Designing a minibinder against the ribosomal protein L11 fold

The site on this target, a eukaryotic ribosomal protein L11 C-terminal domain-containing protein, poses a mixed chemical problem. Tyrosines, methionines, positively charged arginines and exposed backbone lie close together, so a binder must cover nonpolar surface while leaving polar groups with partners. All structures and binding effects described here are predicted by computer, and none has been measured.

Target sequence: MPPKFDPNAITYVYLRCVGGEEAGTSALAPKVGPLGLSAKKLAGDIAKKTTSFKGLRVTVKLTVQNRQAQVSVVPSAAALIIKALAEPARDRKKVKHVKHDGDISLDQLYNIAREMAPRSMAREFSGTVREMLGTCVSVGCTVGGENPRDLIAKIQQGKHQCPDK

Starting minibinder, 91 residues: GESFEFNEENFDEAEDITMDFMQLASLAVMAKRNKDKELEEKVSKSYDRLDKKIERMAKKYIPKGDRKRFIREFQRLARKIMREEEREMRQ

In silico complex, binder last:
């Protein structure tokens, strides 16, 4: 009979939190206490690991092994888009015209779509791109200087061709 | 292929359900590893509860003519997420 408790086995615990904020220990303790983890210590670790997403709702993944947990962030589409909006222009020599404040490049959008593809309802990459553009509508940004609703329509009409992946 | 736009409210609810499926996949793997029939039954009941959450979300946010399609596509996504999570845990 294999043992019921294998301390070397990896277990995942997921929770939603607001980036940079300590999760309440009363909400965290039932999820991690049975695994031998301190809810108070983890609340601090989660706040530290999520500072780059301050104020945004994100999913945190706890990878638990041997009564220890590693904290990682599972970013949402909105979180990735908002983070891209905050990044300064990178590698100015590759971009002829740098867009700022409320705009992301089409290349940034494609990269976000690639990251989100495992959690996309779409069957094709162009569908995942349209999902990300829909999130851009909600966030309120433009993409490549264009209104994201207009880009959605162009993709649906076949007037804008997305990569296959 | 089809995509559905989300405003901020339904986006949060969809993300919460997605997280619940990721958690459910981890519990399913643990139940199998430990041959834990009690946990296995809890996983099955949790899956049924999540299916009802998908239906409620669709009823709340998705136009009536698109609801069946949305529910079917979200359930497909849920299975995809669970397969990916299980694969990751087995390496």
């Amino acid at each position: 009979m294999p043992p019921k408790f294998d301390p070397n086995a990896i277990t995942y615990v997921y929770l939603r939190c607001v980036g940079g904020e300590e999760a309440g220990t009363s909400a965290l303790a039932p999820k991690v206490g049975p695994l031998g983890l301190s809810a108070k210590k983890l609340a601090g670790d989660i706040a530290k690991k999520t500072t780059s997403f301050k104020g945004l709702r994100v999913t945190v993944k706890l990878t638990v092994q041997n009564r220890q947990a590693q904290v990682s962030v599972v970013p949402s589409a909105a979180a990735l888009i908002i983070k891209a909006l905050a990044e300064p222009a990178r590698d100015r020599k590759k971009v002829k015209h740098v867009k700022h404040d409320g705009d992301i490049s089409l290349d940034q959008l494609y990269n976000i779509a690639r990251e989100m593809a495992p959690r996309s309802m779409a069957r094709e990459f162009s569908g995942t791109v349209r999902e990300m553009l829909g999130t851009c509508v909600s966030v309120g940004c433009t993409v490549g200087g264009e209104n994201p609703r207009d880009l959605i329509a162009k993709i649906q009409q076949g007037k804008h061709q997305c990569p296959d992946k | 292929g089809e995509s559905f736009e989300f405003n901020e409210e339904n986006f949060d609810e969809a993300e919460d359900i997605t997280m619940d499926f990721m958690q459910l996949a981890s519990l399913a793997v643990m139940a199998k590893r430990n041959k834990d029939k009690e946990l296995e039954e809890k996983v099955s009941k949790s899956y049924d509860r999540l299916d009802k959450k998908i239906e409620r979300m669709a009823k709340k946010y998705i136009p009536k003519g698109d609801r069946k399609r949305f529910i079917r596509e979200f359930q497909r996504l849920a299975r995809k997420i669970m397969r990916e999570e299980e694969r990751e845990m087995r390496q």

Each variant is made from the best design so far, called the template, and is compared with it.

1. What does M to N at position 22 do? The predicted effect is positive. In the binder's first helix, M22 rests against target Y14. Asparagine keeps that contact and adds a hydrogen bond to target R119, which suggests that a small amide suits this partly polar spot. The variant becomes the template.

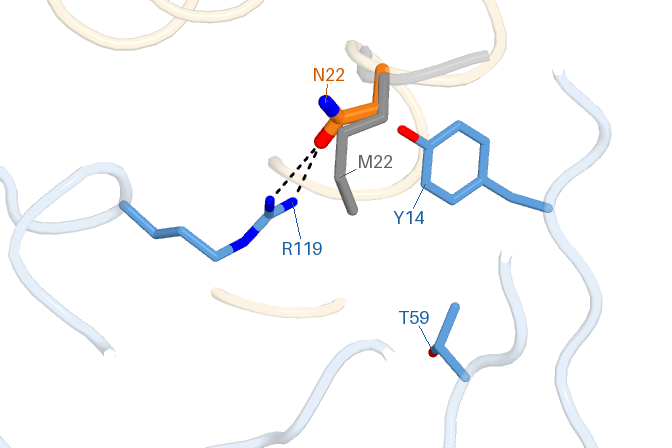
M to N at position 22, with the old side chain gray, the new one orange, and target Y14, T59 and R119 blue. Only one of the repeated predictions is pictured each time, with dashes for its possible hydrogen bonds; the text follows the consensus of the predictions, so the two can differ.

2. How does F to L at position 70 fare? It is predicted to be strongly deleterious. F70, in the binder's third helix, lies against target M121, and the variant yields no reliable bound arrangement. The aromatic ring may be needed to cover the methionine or to support the binder's own fold.

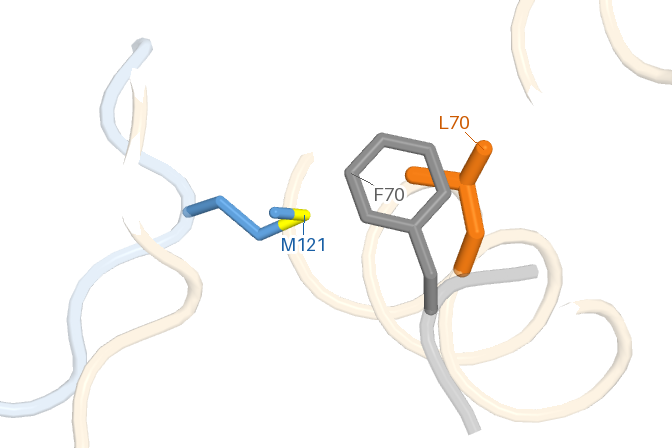
F to L at position 70 beside target M121, with the variant overlaid on the template's pose.

3. What follows from F to L at position 6, E to D at position 15 and K to R at position 80? Predicted affinity is higher. Binder loop residue 6 keeps target M121 but gives up E131. Binder residue 15 leaves target S76 and A77 for a salt bridge with R119, and binder R80 hydrogen bonds to the backbone of target P118, which lysine only grazes. Binder F11 also gains target S120, while binder D12 engages target S76 and A77. The new polar pairings plausibly help, though no replacement can be credited alone. All three enter the template.

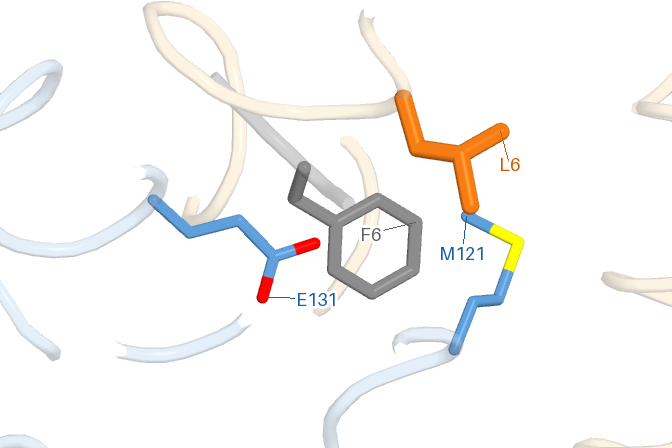
F to L at position 6 near target M121 and E131, with the old binder overlaid on the new pose.

4. What happens with S to P at position 3? The variant comes out behind in the prediction. The loop serine has no stable target contact, whereas proline meets target G127 and R130, and binder E2 pairs with that arginine. However, binder F11 loses target S120 and E131, and binder D12 loses target S76. These losses may outweigh the gains.

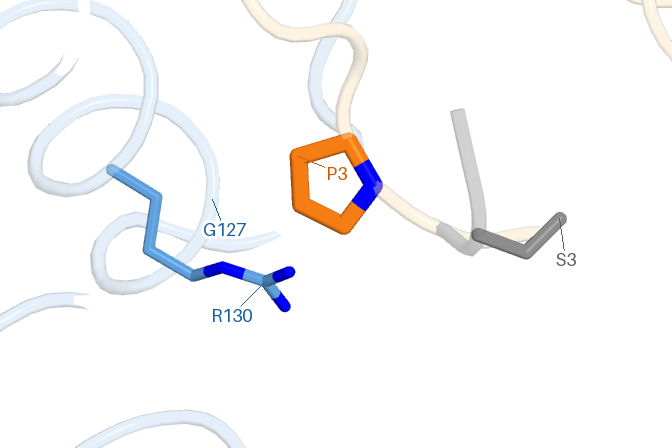
S to P at position 3 near target G127 and R130, with the old binder overlaid on the new pose.

5. What if S to P at position 3 comes with E to S at position 2 and E to L at position 73? The predicted effect is negative. Binder S2 only brushes the target, and the proline finds no lasting partner. Leucine cannot keep binder E73's salt bridge with target R123, and binder L6 and F11 lose packing. Any of these changes could contribute.

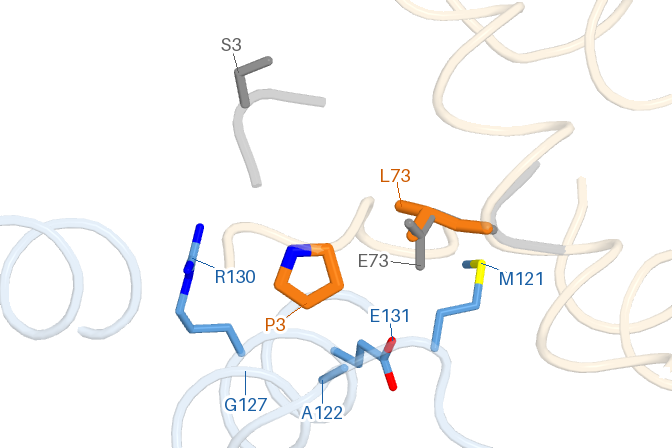
S to P at position 3 and E to L at position 73 near target M121, G127 and R130, with the old binder overlaid on the new pose.

6. Does I to V at position 81 matter? It is predicted to be neutral. This third-helix isoleucine only skims target P118 and R119, and valine still skims the proline, so the missing carbon probably buries little.

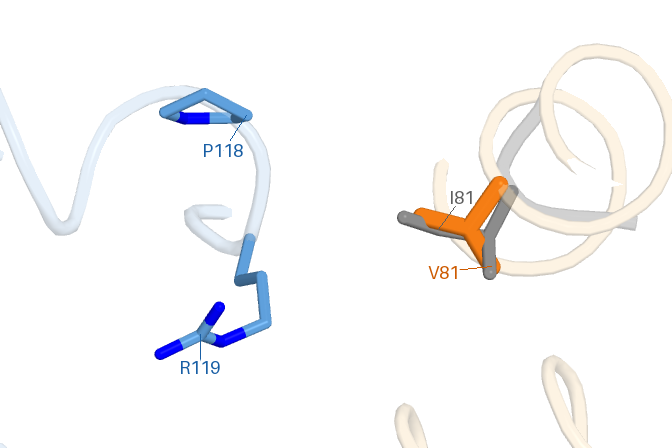
I to V at position 81 beside target P118 and R119.

7. How do E to D at positions 8 and 9 and R to N at position 33 work together? Predicted affinity is much lower. The backbone hydrogen bond of binder residue 8 moves from target T135 to S138, and binder D9 has no stable contact. Binder N33 loses arginine's packing against target A9 and its hydrogen bond to the I10 backbone, perhaps for lack of reach. Binder L6 and F11 also lose packing, so the cause may be shared.

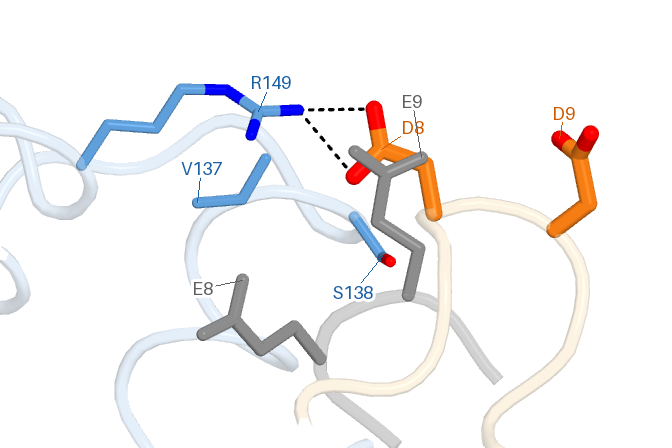
E to D at positions 8 and 9 near target V137, S138 and R149, with the old binder overlaid on the new pose.

8. What about E to P at position 8? Predicted affinity is essentially unchanged. This loop residue keeps its backbone hydrogen bond to target T135 and adds contact with G134, while binder L6 leaves target M121. A bond made through the backbone may explain why glutamate is dispensable. The template retains E8.

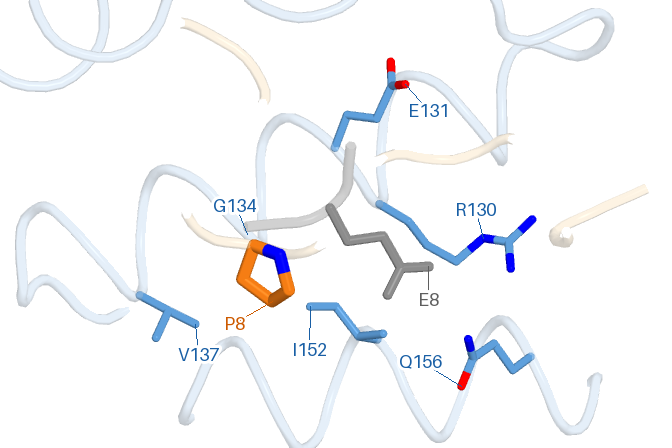
E to P at position 8 near target E131, G134 and V137.

9. What comes of D to E at position 12? The variant is predicted to bind more weakly. Binder D12, in the first helix, sits against target S76 and A77 and hydrogen bonds to the backbone of A77 and A78. Glutamate keeps none of this. Exposed backbone amides at the start of a helix welcome a carboxylate, and the extra carbon probably misplaces it.

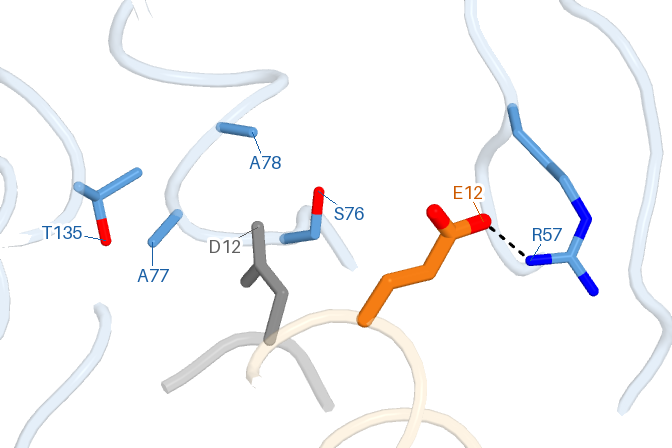
D to E at position 12 beside target S76, A77 and A78.

10. How does R to K at position 76 compare? It comes out level in the prediction. Binder R76 hydrogen bonds to the backbone of target M121 but also lies against the like-charged target R123. Lysine makes neither contact, so reduced repulsion may offset the lost bond.

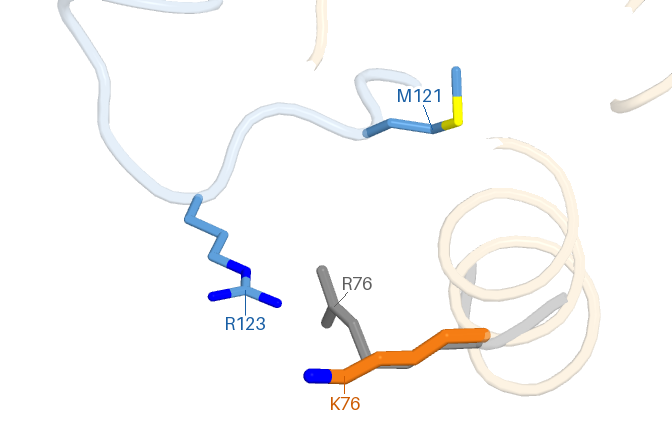
R to K at position 76 near target M121 and R123.

11. What is the effect of T to P at position 18? The variant falls far behind in the prediction. Binder T18 hardly reaches target R119, yet with proline no dependable complex emerges. Proline lacks the backbone hydrogen that a helix uses, so it probably distorts the binder's first helix.

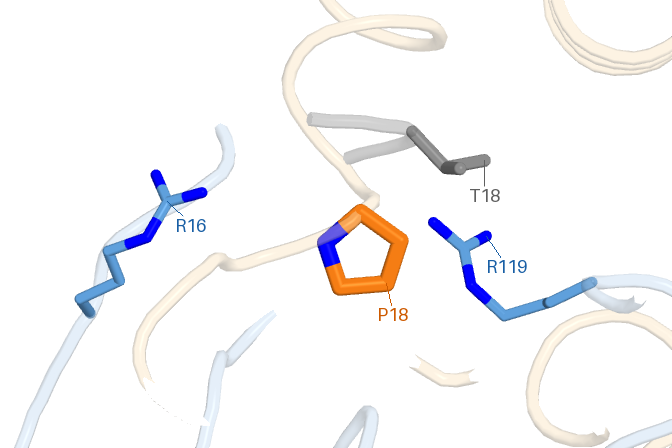
T to P at position 18 near target R16 and R119, with the variant overlaid on the template's pose.

12. What do T to W at position 18, N to Y at position 22 and M to Y at position 89 produce? Predicted affinity is lower. Binder W18 spreads over target R119, S120 and M121, and binder Y89 extends its contact from target Y12 to I10 and T11. But binder Y22 lacks the hydrogen bond that N22 makes to target Y14 in this template, and binder D12 loses target S76 and its bond to A77. The added bulk seems to cost polar fit.

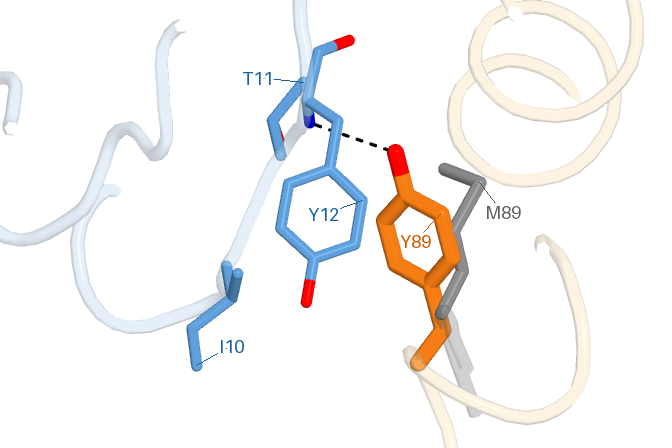
M to Y at position 89 beside target I10, T11 and Y12.

13. And R to M at position 33, E to Y at position 73 and R to V at position 80? The predicted effect is strongly negative. These helix replacements remove hydrogen bonds to the backbone of target I10 and P118 and the salt bridge with target R123. Binder Y73 does reach target M121, but binder R76 loses its bond there. New packing apparently cannot repay the combined polar losses.

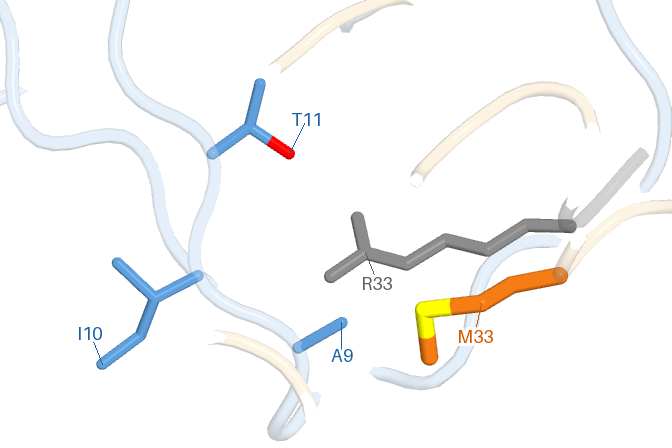
R to M at position 33 near target A9, I10 and T11.

14. Where does E to D at position 85 leave the design? Predicted affinity stays about the same. From the third helix, the shorter acid still touches target Y12 and hydrogen bonds to Y14, though it no longer packs against the latter. Binder Q23 loses contacts along that strand while binder R33 and M89 gain some, which may balance out.

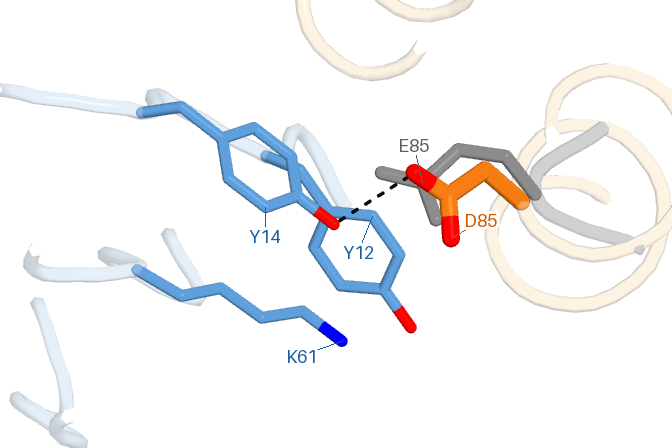
E to D at position 85 near target Y12, Y14 and K61.

15. What does D to Y at position 15 bring? It is predicted to be deleterious. Tyrosine touches more of the target, including V74, P75, S76 and M116, but forfeits the salt bridge with target R119. Binder D12 also loses its packing against target S76 and A77. A compact charge partner seems more useful here than broad coverage.

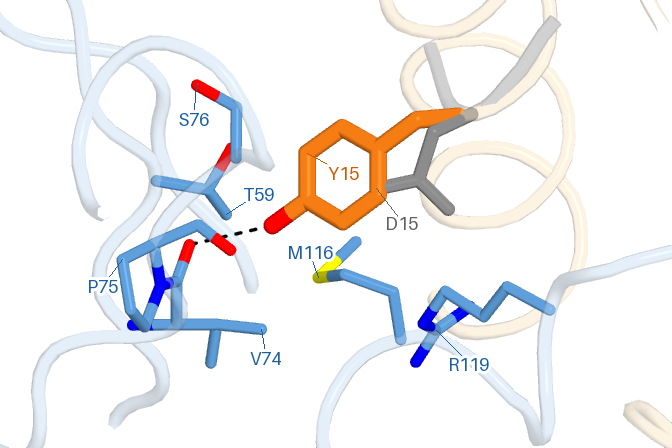
D to Y at position 15 among target V74, P75, S76, M116 and R119.

16. Does E to R at position 9 change anything? The predicted effect is negligible. The loop glutamate grazes target G134 and S138, and arginine grazes only the serine. So loose a contact probably leaves charge unimportant.

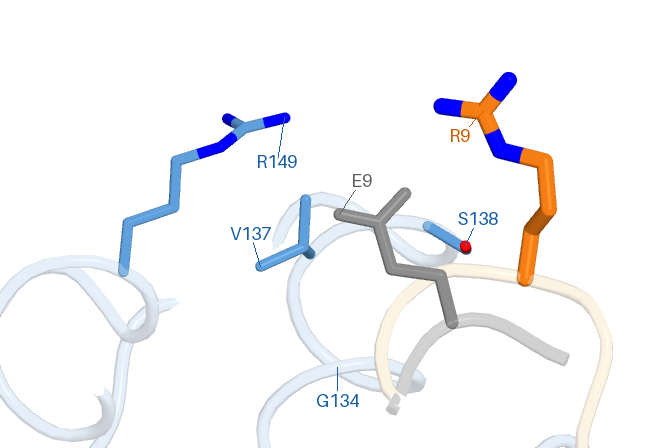
E to R at position 9 near target G134, S138 and R149.

17. How does F to Y at position 11 turn out? The variant is predicted to bind more weakly. Binder F11, in the first helix, nestles among target A77, M116, R119, S120, E131 and M132. Tyrosine keeps only A77 and M116 of these, and neighbouring binder D12 loses contacts too. The hydroxyl probably fits poorly in this snug pocket.

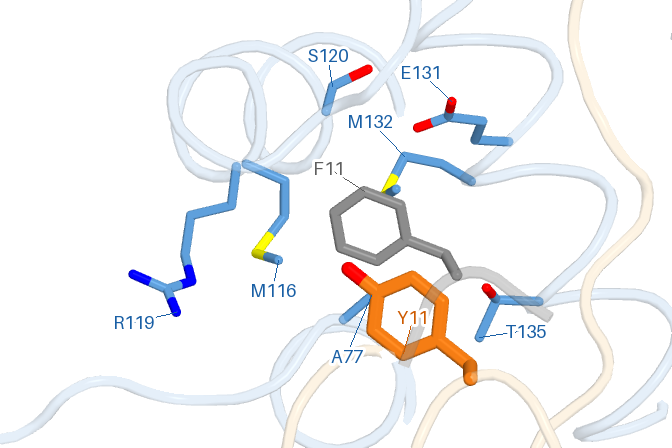
F to Y at position 11 among target A77, M116, R119, S120, E131 and M132.

18. What results from E to Y at position 9? It is predicted to be neutral. Tyrosine trades glutamate's glancing contacts for packing against target E131, while binder L6 leaves target M121 and binder D16 loses its salt bridge with target R57. Gain and loss may cancel.

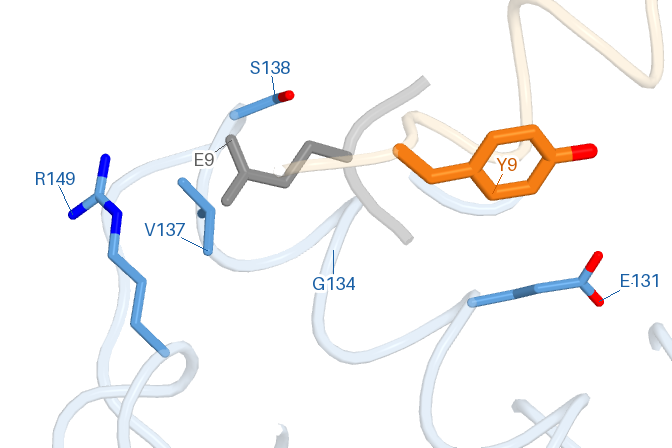
E to Y at position 9 near target E131, G134 and S138.

The best design in the prediction is variant 3. It carries F to L at position 6, E to D at position 15, M to N at position 22 and K to R at position 80. Its interface is modelled with confidence, and it is predicted to bind more tightly than the starting design.

Final sequence: GESFELNEENFDEADDITMDFNQLASLAVMAKRNKDKELEEKVSKSYDRLDKKIERMAKKYIPKGDRKRFIREFQRLARRIMREEEREMRQ

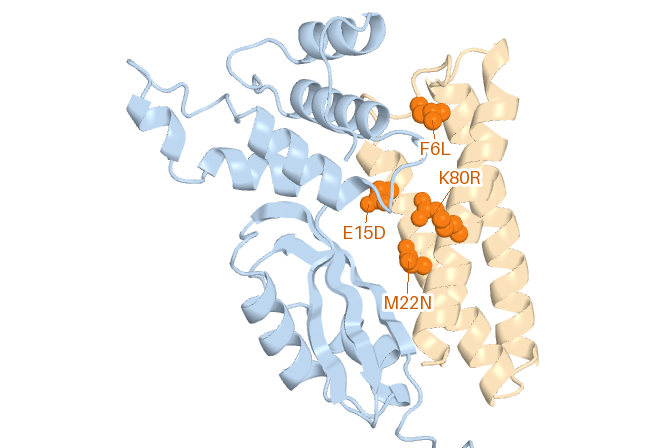
The final complex, with the target pale blue, the binder pale orange and the side chains that differ from the start as orange spheres.

For this target, the predictions favor closely fitted side chains on the binder's first helix: phenylalanine at 11 for the pocket by target M116, aspartate at 12 for the backbone of target A77 and A78, aspartate at 15 for target R119, and asparagine at 22 beside target Y14. On the third helix, they favor phenylalanine at 70 against target M121. Binder R33 and R80, which bond to target backbone, and binder E73, which pairs with target R123, also look worth keeping, although that evidence comes from combined replacements.

Binder positions 8, 9, 76, 81 and 85 tolerate the single replacements tried. The predictions disfavor proline within the first helix, extra length or bulk at positions 11, 12 and 15, and new contacts that come at the expense of binder F11 and D12.